Mutating a nanobody against SdhE

The target is FAD assembly factor SdhE from Hyphomicrobium album.

Target sequence: MQDDLETRRRRAAYRAAHRGTKEMDIVLGRYAEARLASMSPTELAVFERLLALPDPLLNQWFTQGSVVDAGEFAGLIDGLRAHHGLSQLAAGEGFETK

Starting nanobody, numbered sequentially: QVQLQESGGGLVQAGGSLRLSCAASGSIADADTMTWYRQAPGKQREWVATMIRGGSTFYASSVEGRFTLSRDNAKNTVYLQMNSLKPEDTAVYYCNLDIDFDQYWGQGTQVTVSS

A model of the two together, with the target as the first chain:
């Protein structure tokens, strides 16, 4: 159904920006704003599943500097870190994947 | 509407094991996440473990290697196997399901680990 995809994108954007912690709202909200329109249905499905995860788990992945244990989410987490890390580049090695 | 009921809590000595169950009144096959939280007296609720659709599991560092999530879709039940229990694991344990961004919570089951 056509409303499924566009409706899903709008819901994902809302949920990314309204998680209840300021840091995660900013990180996920900005990424959603930049990328949701270009996600394929398969990519959107993975993003929707990531949005269902508890903030402590997401924060653990963001702060550890490695996403090796993130499974299907590893690419998304890398992308989120890269998008956020452009403003944090002065910290050096925290930006790169691994 | 899905209703959740935790069970399997109790009193156990340090080093012991317990298995918590979270029985759902409806299918868990469509759940996006199945999560355990815990809350000790006077503390904020703490994330313990999450299973996602597809079966991958993730754990808080304080329990990794000691706790194991599993599920039985035919029984609509999520399990938390807790081994090598410590007094610090004493808390009320809550089951949570997220189904299409609707949150469902159990009422909690008490786990008490004596030293």
């Amino acid at each position: 159904m056509q409303d499924d995809l566009e409706t899903r994108r709008r819901r994902a954007a809302y949920r990314a920006a309204h998680r209840g912690t300021k840091e995660m709202d900013i990180v996920l909200g900005r990424y959603a704003e930049a990328r949701l329109a270009s996600m394929s249905p398969t990519e959107l499905a993975v993003f929707e599943r990531l949005l269902a995860l508890p903030d402590p788990l997401l924060n653990q992945w963001f702060t550890q500097g490695s996403v090796v244990d993130a499974g299907e989410f590893a690419g998304l987490i890398d992308g989120l870190r890269a998008h956020h890390g452009l403003s944090q580049l002065a910290a050096g090695e925290g930006f790169e994947t691994k | 509407q899905v209703q959740l009921q935790e069970s399997g809590g109790g009193l156990v000595q340090a080093g012991g094991s317990l298995r918590l169950s979270c029985a759902a009144s409806g299918s868990i096959a469509d759940a996006d996440t199945m999560t355990w939280y815990r809350q000790a007296p006077g503390k904020q609720r703490e994330w313990v473990a999450t299973m996602i659709r597809g079966g991958s599991t993730f754990y808080a560092s304080s329990v990794e290697g000691r706790f194991t999530l599993s599920r039985d879709n035919a029984k609509n039940t999520v399990y938390l196997q807790m081994n090598s229990l410590k007094p610090e694991d004493t808390a009320v344990y809550y089951c949570n399901l997220d189904i299409d961004f609707d949150q469902y919570w159990g009422q909690g089951t008490q786990v008490t680990v004596s030293s």

All structures and binding effects described here are computed, not measured.

Q: Predict the effect of the binder mutations Asp32Leu and Phe58Leu on complex formation.

A: It is predicted to be strongly disfavoured, so the starting design remains the running best. Binder Asp32 grazed target Ala52, while Phe58, in CDR2, lay against target Leu57, Trp61 and Ala70. No reliable pose remains, perhaps because leucine cannot cover that hydrophobic patch as a flat ring does.

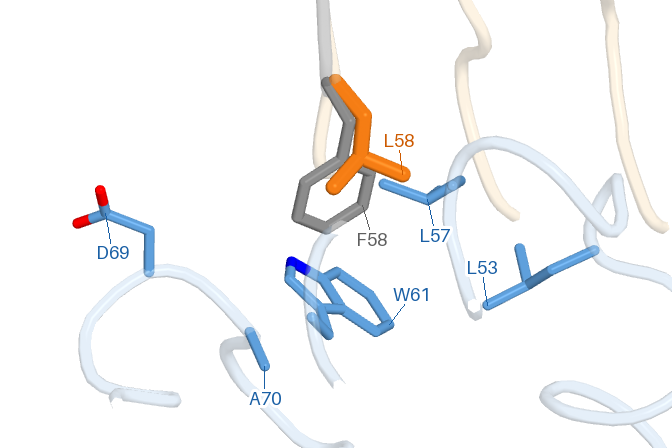
Phe58Leu overlaid on the earlier pose, old side chain gray and new orange, with target Leu57, Trp61 and Ala70 in blue. Each close-up shows one of several predicted models, with close polar atoms joined by dashes; a bond that most other predictions lack is treated as absent in the text.

Q: Do Thr50Leu and Tyr59Leu compromise binding relative to the running best?

A: Yes, predicted binding suffers severely. These CDR2 positions lightly touched target Pro54 and Gln60, respectively, and the binder now cannot be placed with confidence. Leucine may be too bulky beside the proline, but either mutation could be responsible.

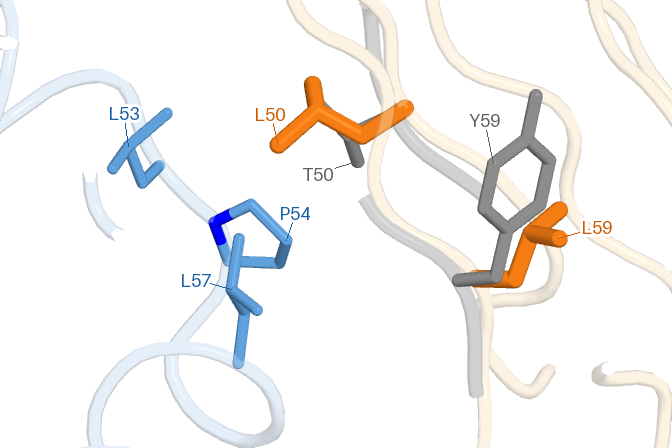
Thr50Leu and Tyr59Leu, with target Leu53, Pro54 and Leu57.

Q: True or false: Thr33Tyr, Arg53Trp and Phe58Ile would cost the binder some binding.

A: True, a large loss is predicted, with no dependable pose. Binder Thr33, in CDR1, nestled against target Ala52 and Leu53, whereas binder Arg53 had no steady partner. Crowding by tyrosine and loss of the Phe58 ring are both plausible causes.

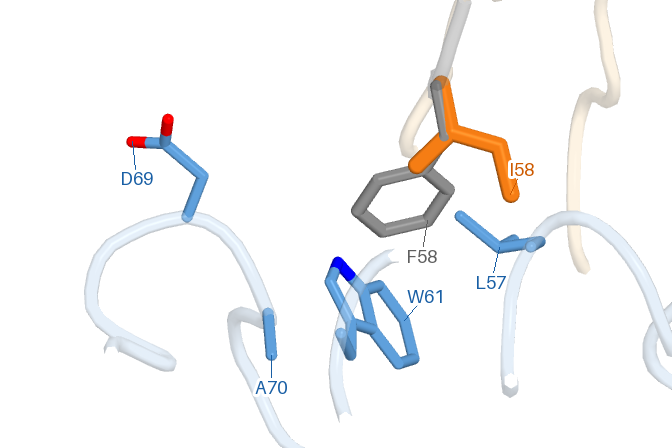
Phe58Ile overlaid on the earlier pose, with target Leu57, Trp61 and Ala70.

Q: Would Thr50Asn and Asp98Glu likely compromise the binder's hold?

A: Yes, the modelled hold is far weaker and the pose uncertain. Binder Thr50 only brushed target Pro54, as Asp98, in CDR3, did target Ala52. Such light contacts do not readily explain so large a loss.

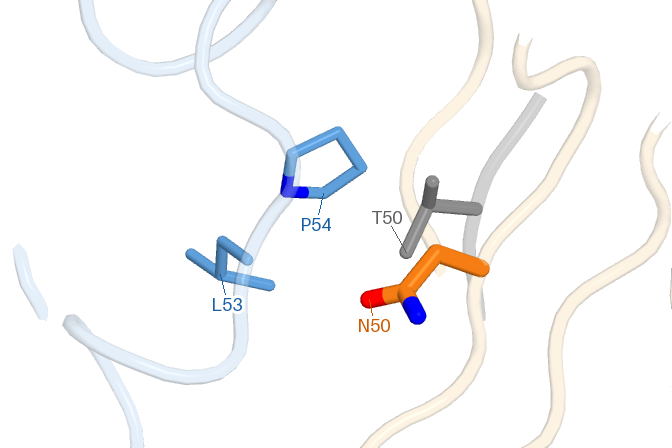
Thr50Asn, with target Leu53 and Pro54.

Q: Predict how Ile52Thr, Phe101Trp and Gln103Asn affect complex formation.

A: It is predicted to be favoured, and all three enter the running best. Binder position 52 trades packing against target Phe73 for a light touch on Leu53. Binder Trp101 keeps the old ring's contact with target Arg15 but not Leu51 or Ala52, and position 103 still has no steady partner. These sparser contacts do not explain the gain.

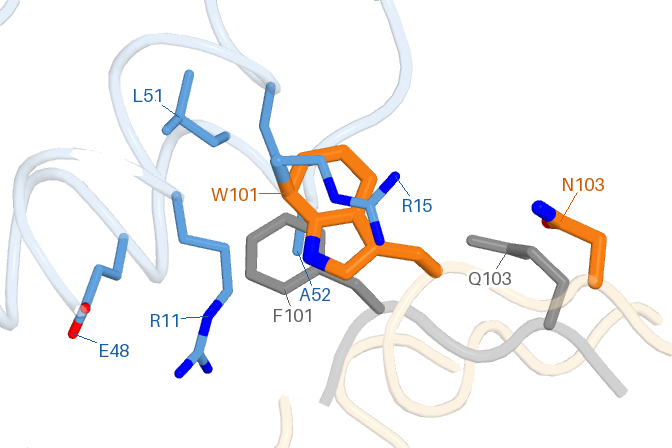
Phe101Trp and Gln103Asn, with target Arg15, Leu51 and Ala52.

Q: Do Thr35Tyr and Phe58Val compromise binding relative to the running best?

A: Yes, computed binding falls sharply, leaving no trustworthy pose. Binder Thr35 skimmed target Pro54, and Phe58 covered target Leu57, Trp61, Ala70 and Phe73. Valine may be too small for that surface, or tyrosine too large beside the proline.

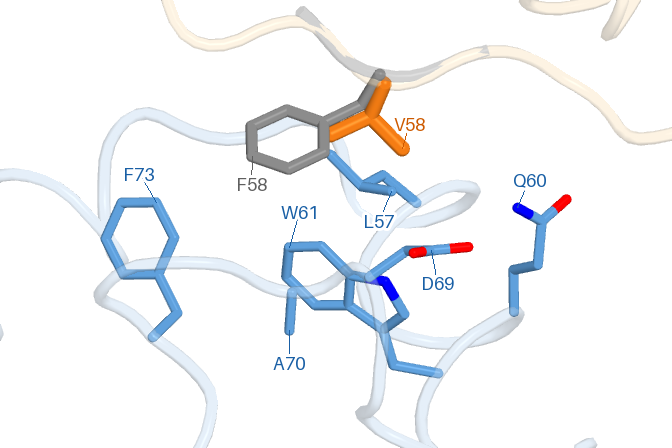
Phe58Val overlaid on the earlier pose, with target Leu57, Trp61, Ala70 and Phe73.

Q: True or false: Thr52Asn and Asp100Phe would cost the binder some binding.

A: True, binding is predicted to drop. Binder position 52 shifts its faint contact from target Leu53 to Phe73. Binder Asp100 grazed target Arg15, but Phe100 finds no lasting partner, although Trp101 gains target Arg11. Removing a negative charge near arginine may contribute.

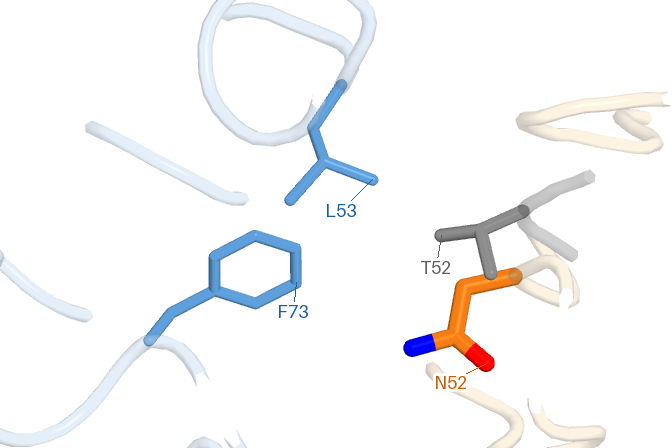
Thr52Asn, with target Leu53 and Phe73.

Q: Would Phe58Tyr, Tyr59Phe and Asp98Glu likely compromise the binder's hold?

A: Unlikely; the predicted hold stays about the same, and the running best stands. Binder Tyr58 keeps target Leu57 and Trp61 but loses Ala70 and Phe73. Binder position 59 loses its backbone hydrogen bond to target Gln60, while the longer Glu98 rests against target Ala52. Tolerance of Asp98Glu here suggests that Thr50Asn drove their earlier joint loss.

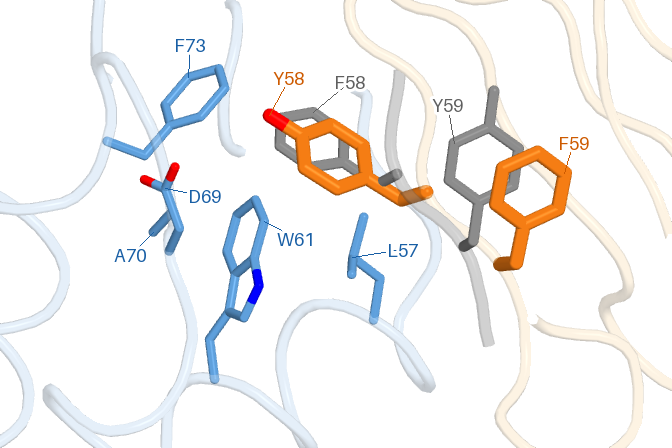
Phe58Tyr and Tyr59Phe, with target Leu57, Trp61, Ala70 and Phe73.

Q: Predict the effect of Tyr59Gln and Asp98Asn on complex formation.

A: It is predicted to be favoured, and both join the running best. Binder Gln59 retains the backbone hydrogen bond to target Gln60, and Asn98 still just reaches target Ala52. Shedding a charge beside alanine might help, but the unchanged contacts leave the cause open.

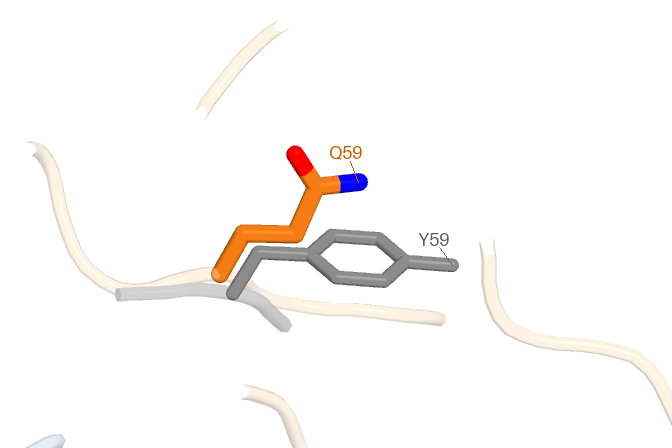
Tyr59Gln, with no target residue close enough to draw.

Q: Do Thr33Ile, Thr50Met and Thr52Ile compromise binding relative to the running best?

A: Yes, predicted binding is far poorer, with no convincing pose. Binder Thr33 sat against target Ala52 and Leu53, Thr50 against target Pro54, and Thr52 lightly against target Leu53 and Phe73. Larger, greasier side chains may not fit at 33 or 50; the starting design already accommodated Ile52.

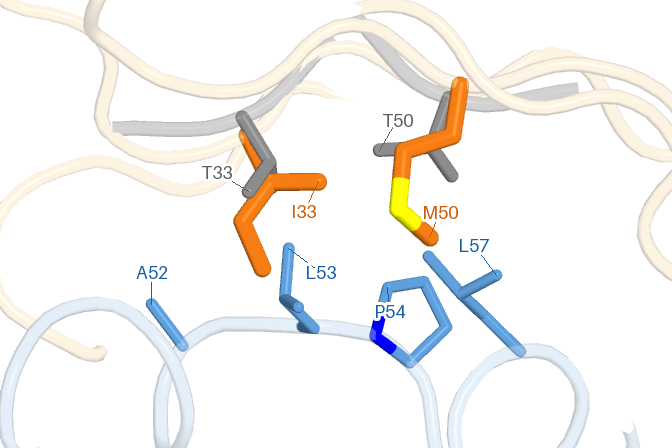
Thr33Ile and Thr50Met overlaid on the earlier pose, with target Ala52, Leu53 and Pro54.

Q: True or false: Asp32Thr, Thr50Ile and Trp101Arg would cost the binder some binding.

A: True, the computed loss is large, and the binder sits differently. Its position 32 moves from target Ala52 to Leu53, and position 50 from target Pro54 to Pro56 and Leu57. Position 101 leaves target Arg15 and Leu51 for a salt bridge with Glu48, which repulsion from nearby target Arg8 and Arg49 may offset.

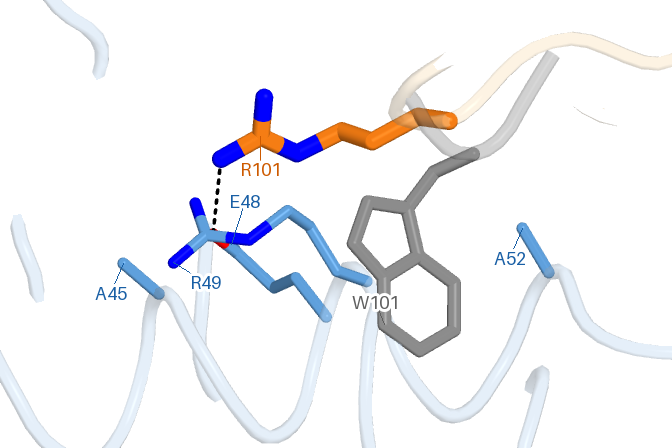
Trp101Arg, the old binder overlaid on the new pose, with target Glu48 and Arg49.

Q: Would Thr33Leu and Phe58Val likely compromise the binder's hold?

A: Yes, a much weaker hold is expected, and no clear pose emerges. Binder Thr33 met target Ala52 and Leu53, and Phe58 the patch around target Trp61, so two packing sites are probably disturbed at once.

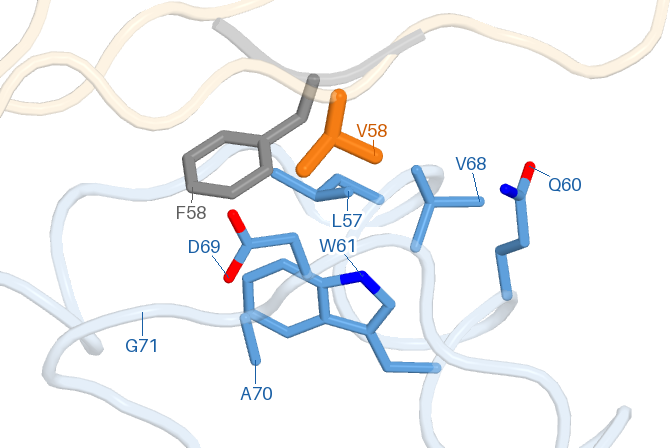
Phe58Val, with target Leu57, Trp61 and Ala70.

Q: Predict how Thr35Asp, Thr52Val and Gln59Ala affect complex formation.

A: It is predicted to be disfavoured. Binder Asp35 still skims target Pro54, Val52 adds a faint contact with target Glu72, and Ala59 keeps the backbone bond to target Gln60. The contacts explain little, though a charge beside the nonpolar proline may be costly.

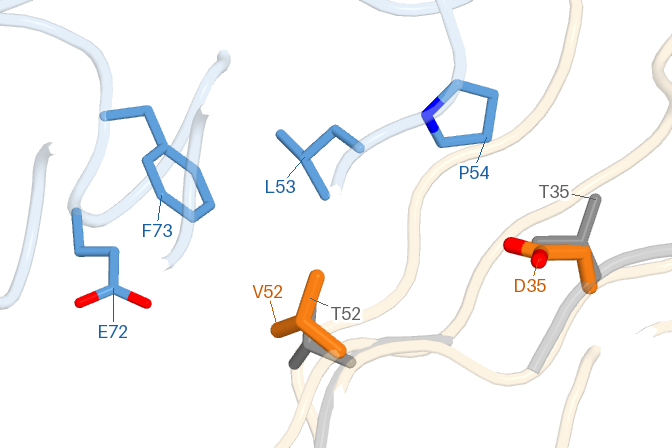
Thr52Val and Thr35Asp, with target Leu53, Pro54, Glu72 and Phe73.

Q: Do Gln59Tyr and Trp101Gly compromise binding relative to the running best?

A: No, predicted binding roughly matches it, and neither is kept. Glycine gives up packing against target Arg15 and Leu51, and binder positions 59 and 61 lose their backbone bonds to target Gln60. Binder Asp100, however, gains a salt bridge and a backbone hydrogen bond to target Arg15, which may compensate.

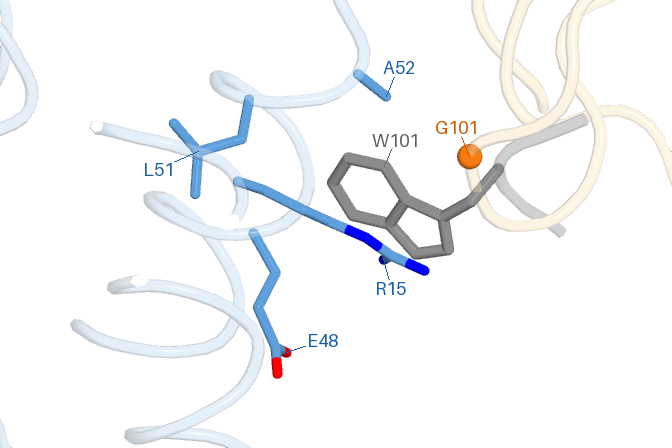
Trp101Gly, with target Arg15, Leu51 and Ala52.

Q: True or false: Thr52Phe, Phe58Ile and Asn98Leu would cost the binder some binding.

A: True, modelled binding drops steeply and the pose is unresolved. Binder Thr52 and Asn98 made only glancing contacts, whereas Phe58 spanned target Leu57, Trp61, Ala70 and Phe73. Losing that ring is again the likeliest cause, though it is not isolated.

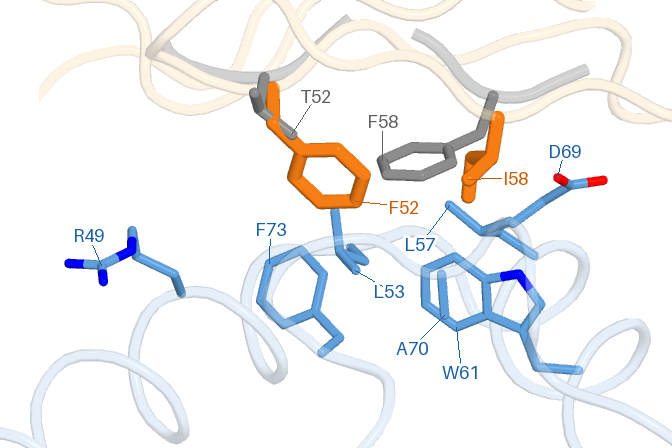
Phe58Ile and Thr52Phe overlaid on the earlier pose, with target Leu53, Leu57, Trp61 and Phe73.

Q: Would Thr35Asn and Trp101Phe likely compromise the binder's hold?

A: Unlikely; the hold is predicted to tighten, and both enter the running best. Binder Asn35 still grazes target Pro54. Binder Phe101 adds target Ala52 to Arg15 and Leu51, and binder Thr50 gains target Leu57. The smaller ring may seat better in this setting, but neither mutation can be credited alone.

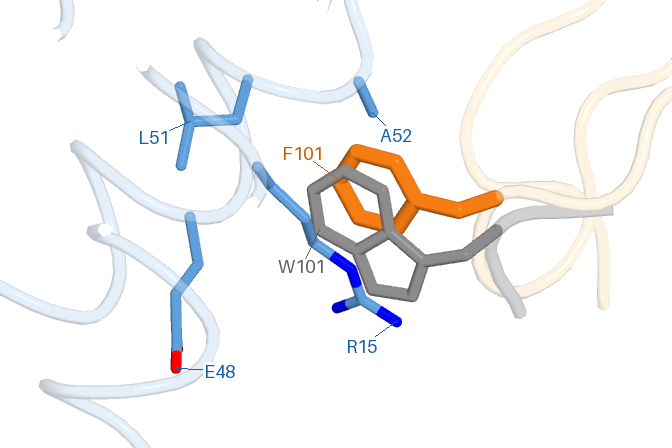
Trp101Phe, with target Arg15, Leu51 and Ala52.

Q: Predict the effect of Asn35Phe and Phe58Gly on complex formation.

A: It is predicted to be heavily disfavoured, with no credible pose. Glycine offers no side chain to target Leu57, Trp61 and Ala70, and binder Phe35 may crowd target Pro54, which asparagine merely brushed.

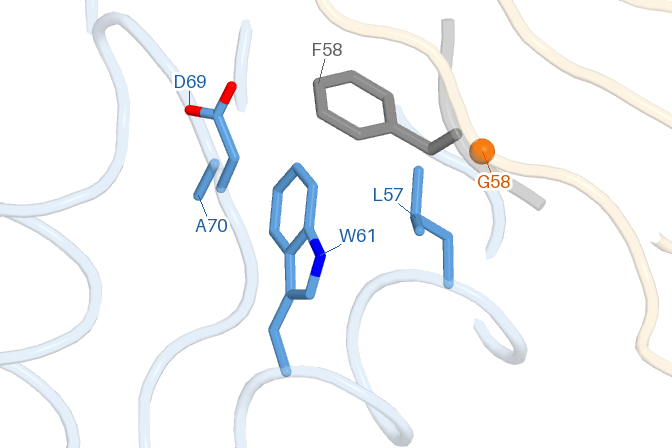
Phe58Gly, with target Leu57, Trp61 and Ala70.

Q: Do Thr52Ile and Phe58Tyr compromise binding relative to the running best?

A: Yes, predicted binding weakens. Binder Ile52 presses on target Phe73, previously only brushed, and Tyr58 keeps the ring's partners, but binder Thr33 loses its packing against target Ala52. The added bulk may nudge CDR1 away.

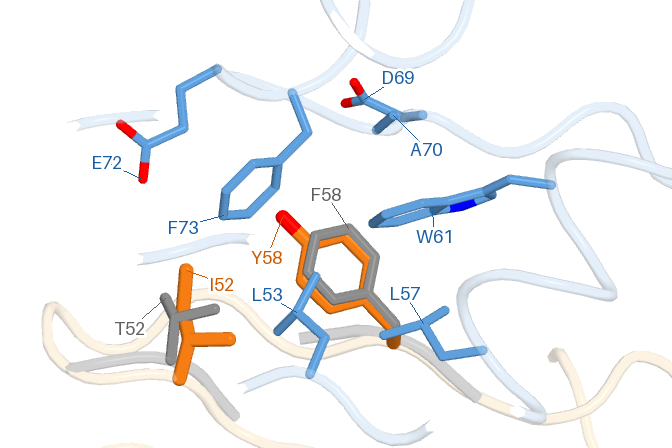
Phe58Tyr and Thr52Ile, with target Leu57, Trp61, Ala70 and Phe73.

The best design overall carries Thr35Asn, Ile52Thr, Tyr59Gln, Asp98Asn and Gln103Asn, with Phe101 restored. It is predicted to bind far better than the start, through a confidently modelled interface.

Final sequence: QVQLQESGGGLVQAGGSLRLSCAASGSIADADTMNWYRQAPGKQREWVATMTRGGSTFQASSVEGRFTLSRDNAKNTVYLQMNSLKPEDTAVYYCNLNIDFDNYWGQGTQVTVSS

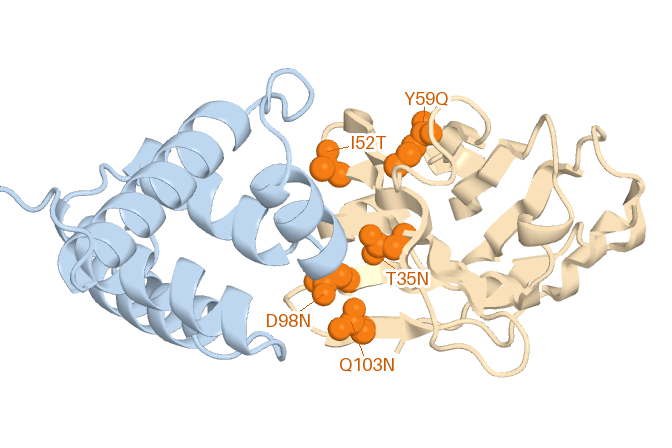
The final complex, target pale blue and binder pale orange, with side chains that differ from the start as orange spheres.

The predictions favour an aromatic ring, preferably phenylalanine, at binder position 58 over target Leu57, Trp61 and Ala70, alongside framework Trp47 on target Pro54, Pro56 and Leu57. They favour small threonines at 33, against target Ala52 and Leu53, and at 50, against target Pro54 and Leu57. In CDR3, Asp100 pairs with target Arg15 and Phe101 covers target Arg15, Leu51 and Ala52, though a ring at 101 appears dispensable. Binder Gln59 and Ser61 add backbone hydrogen bonds to target Gln60, and modest, neutral polar residues suit positions 35, 52 and 98.

The predictions disfavour nonaromatic residues at binder position 58, replacing Thr33 or Thr50, and rings or a negative charge at 35. Because every design combines mutations, these preferences remain inferences.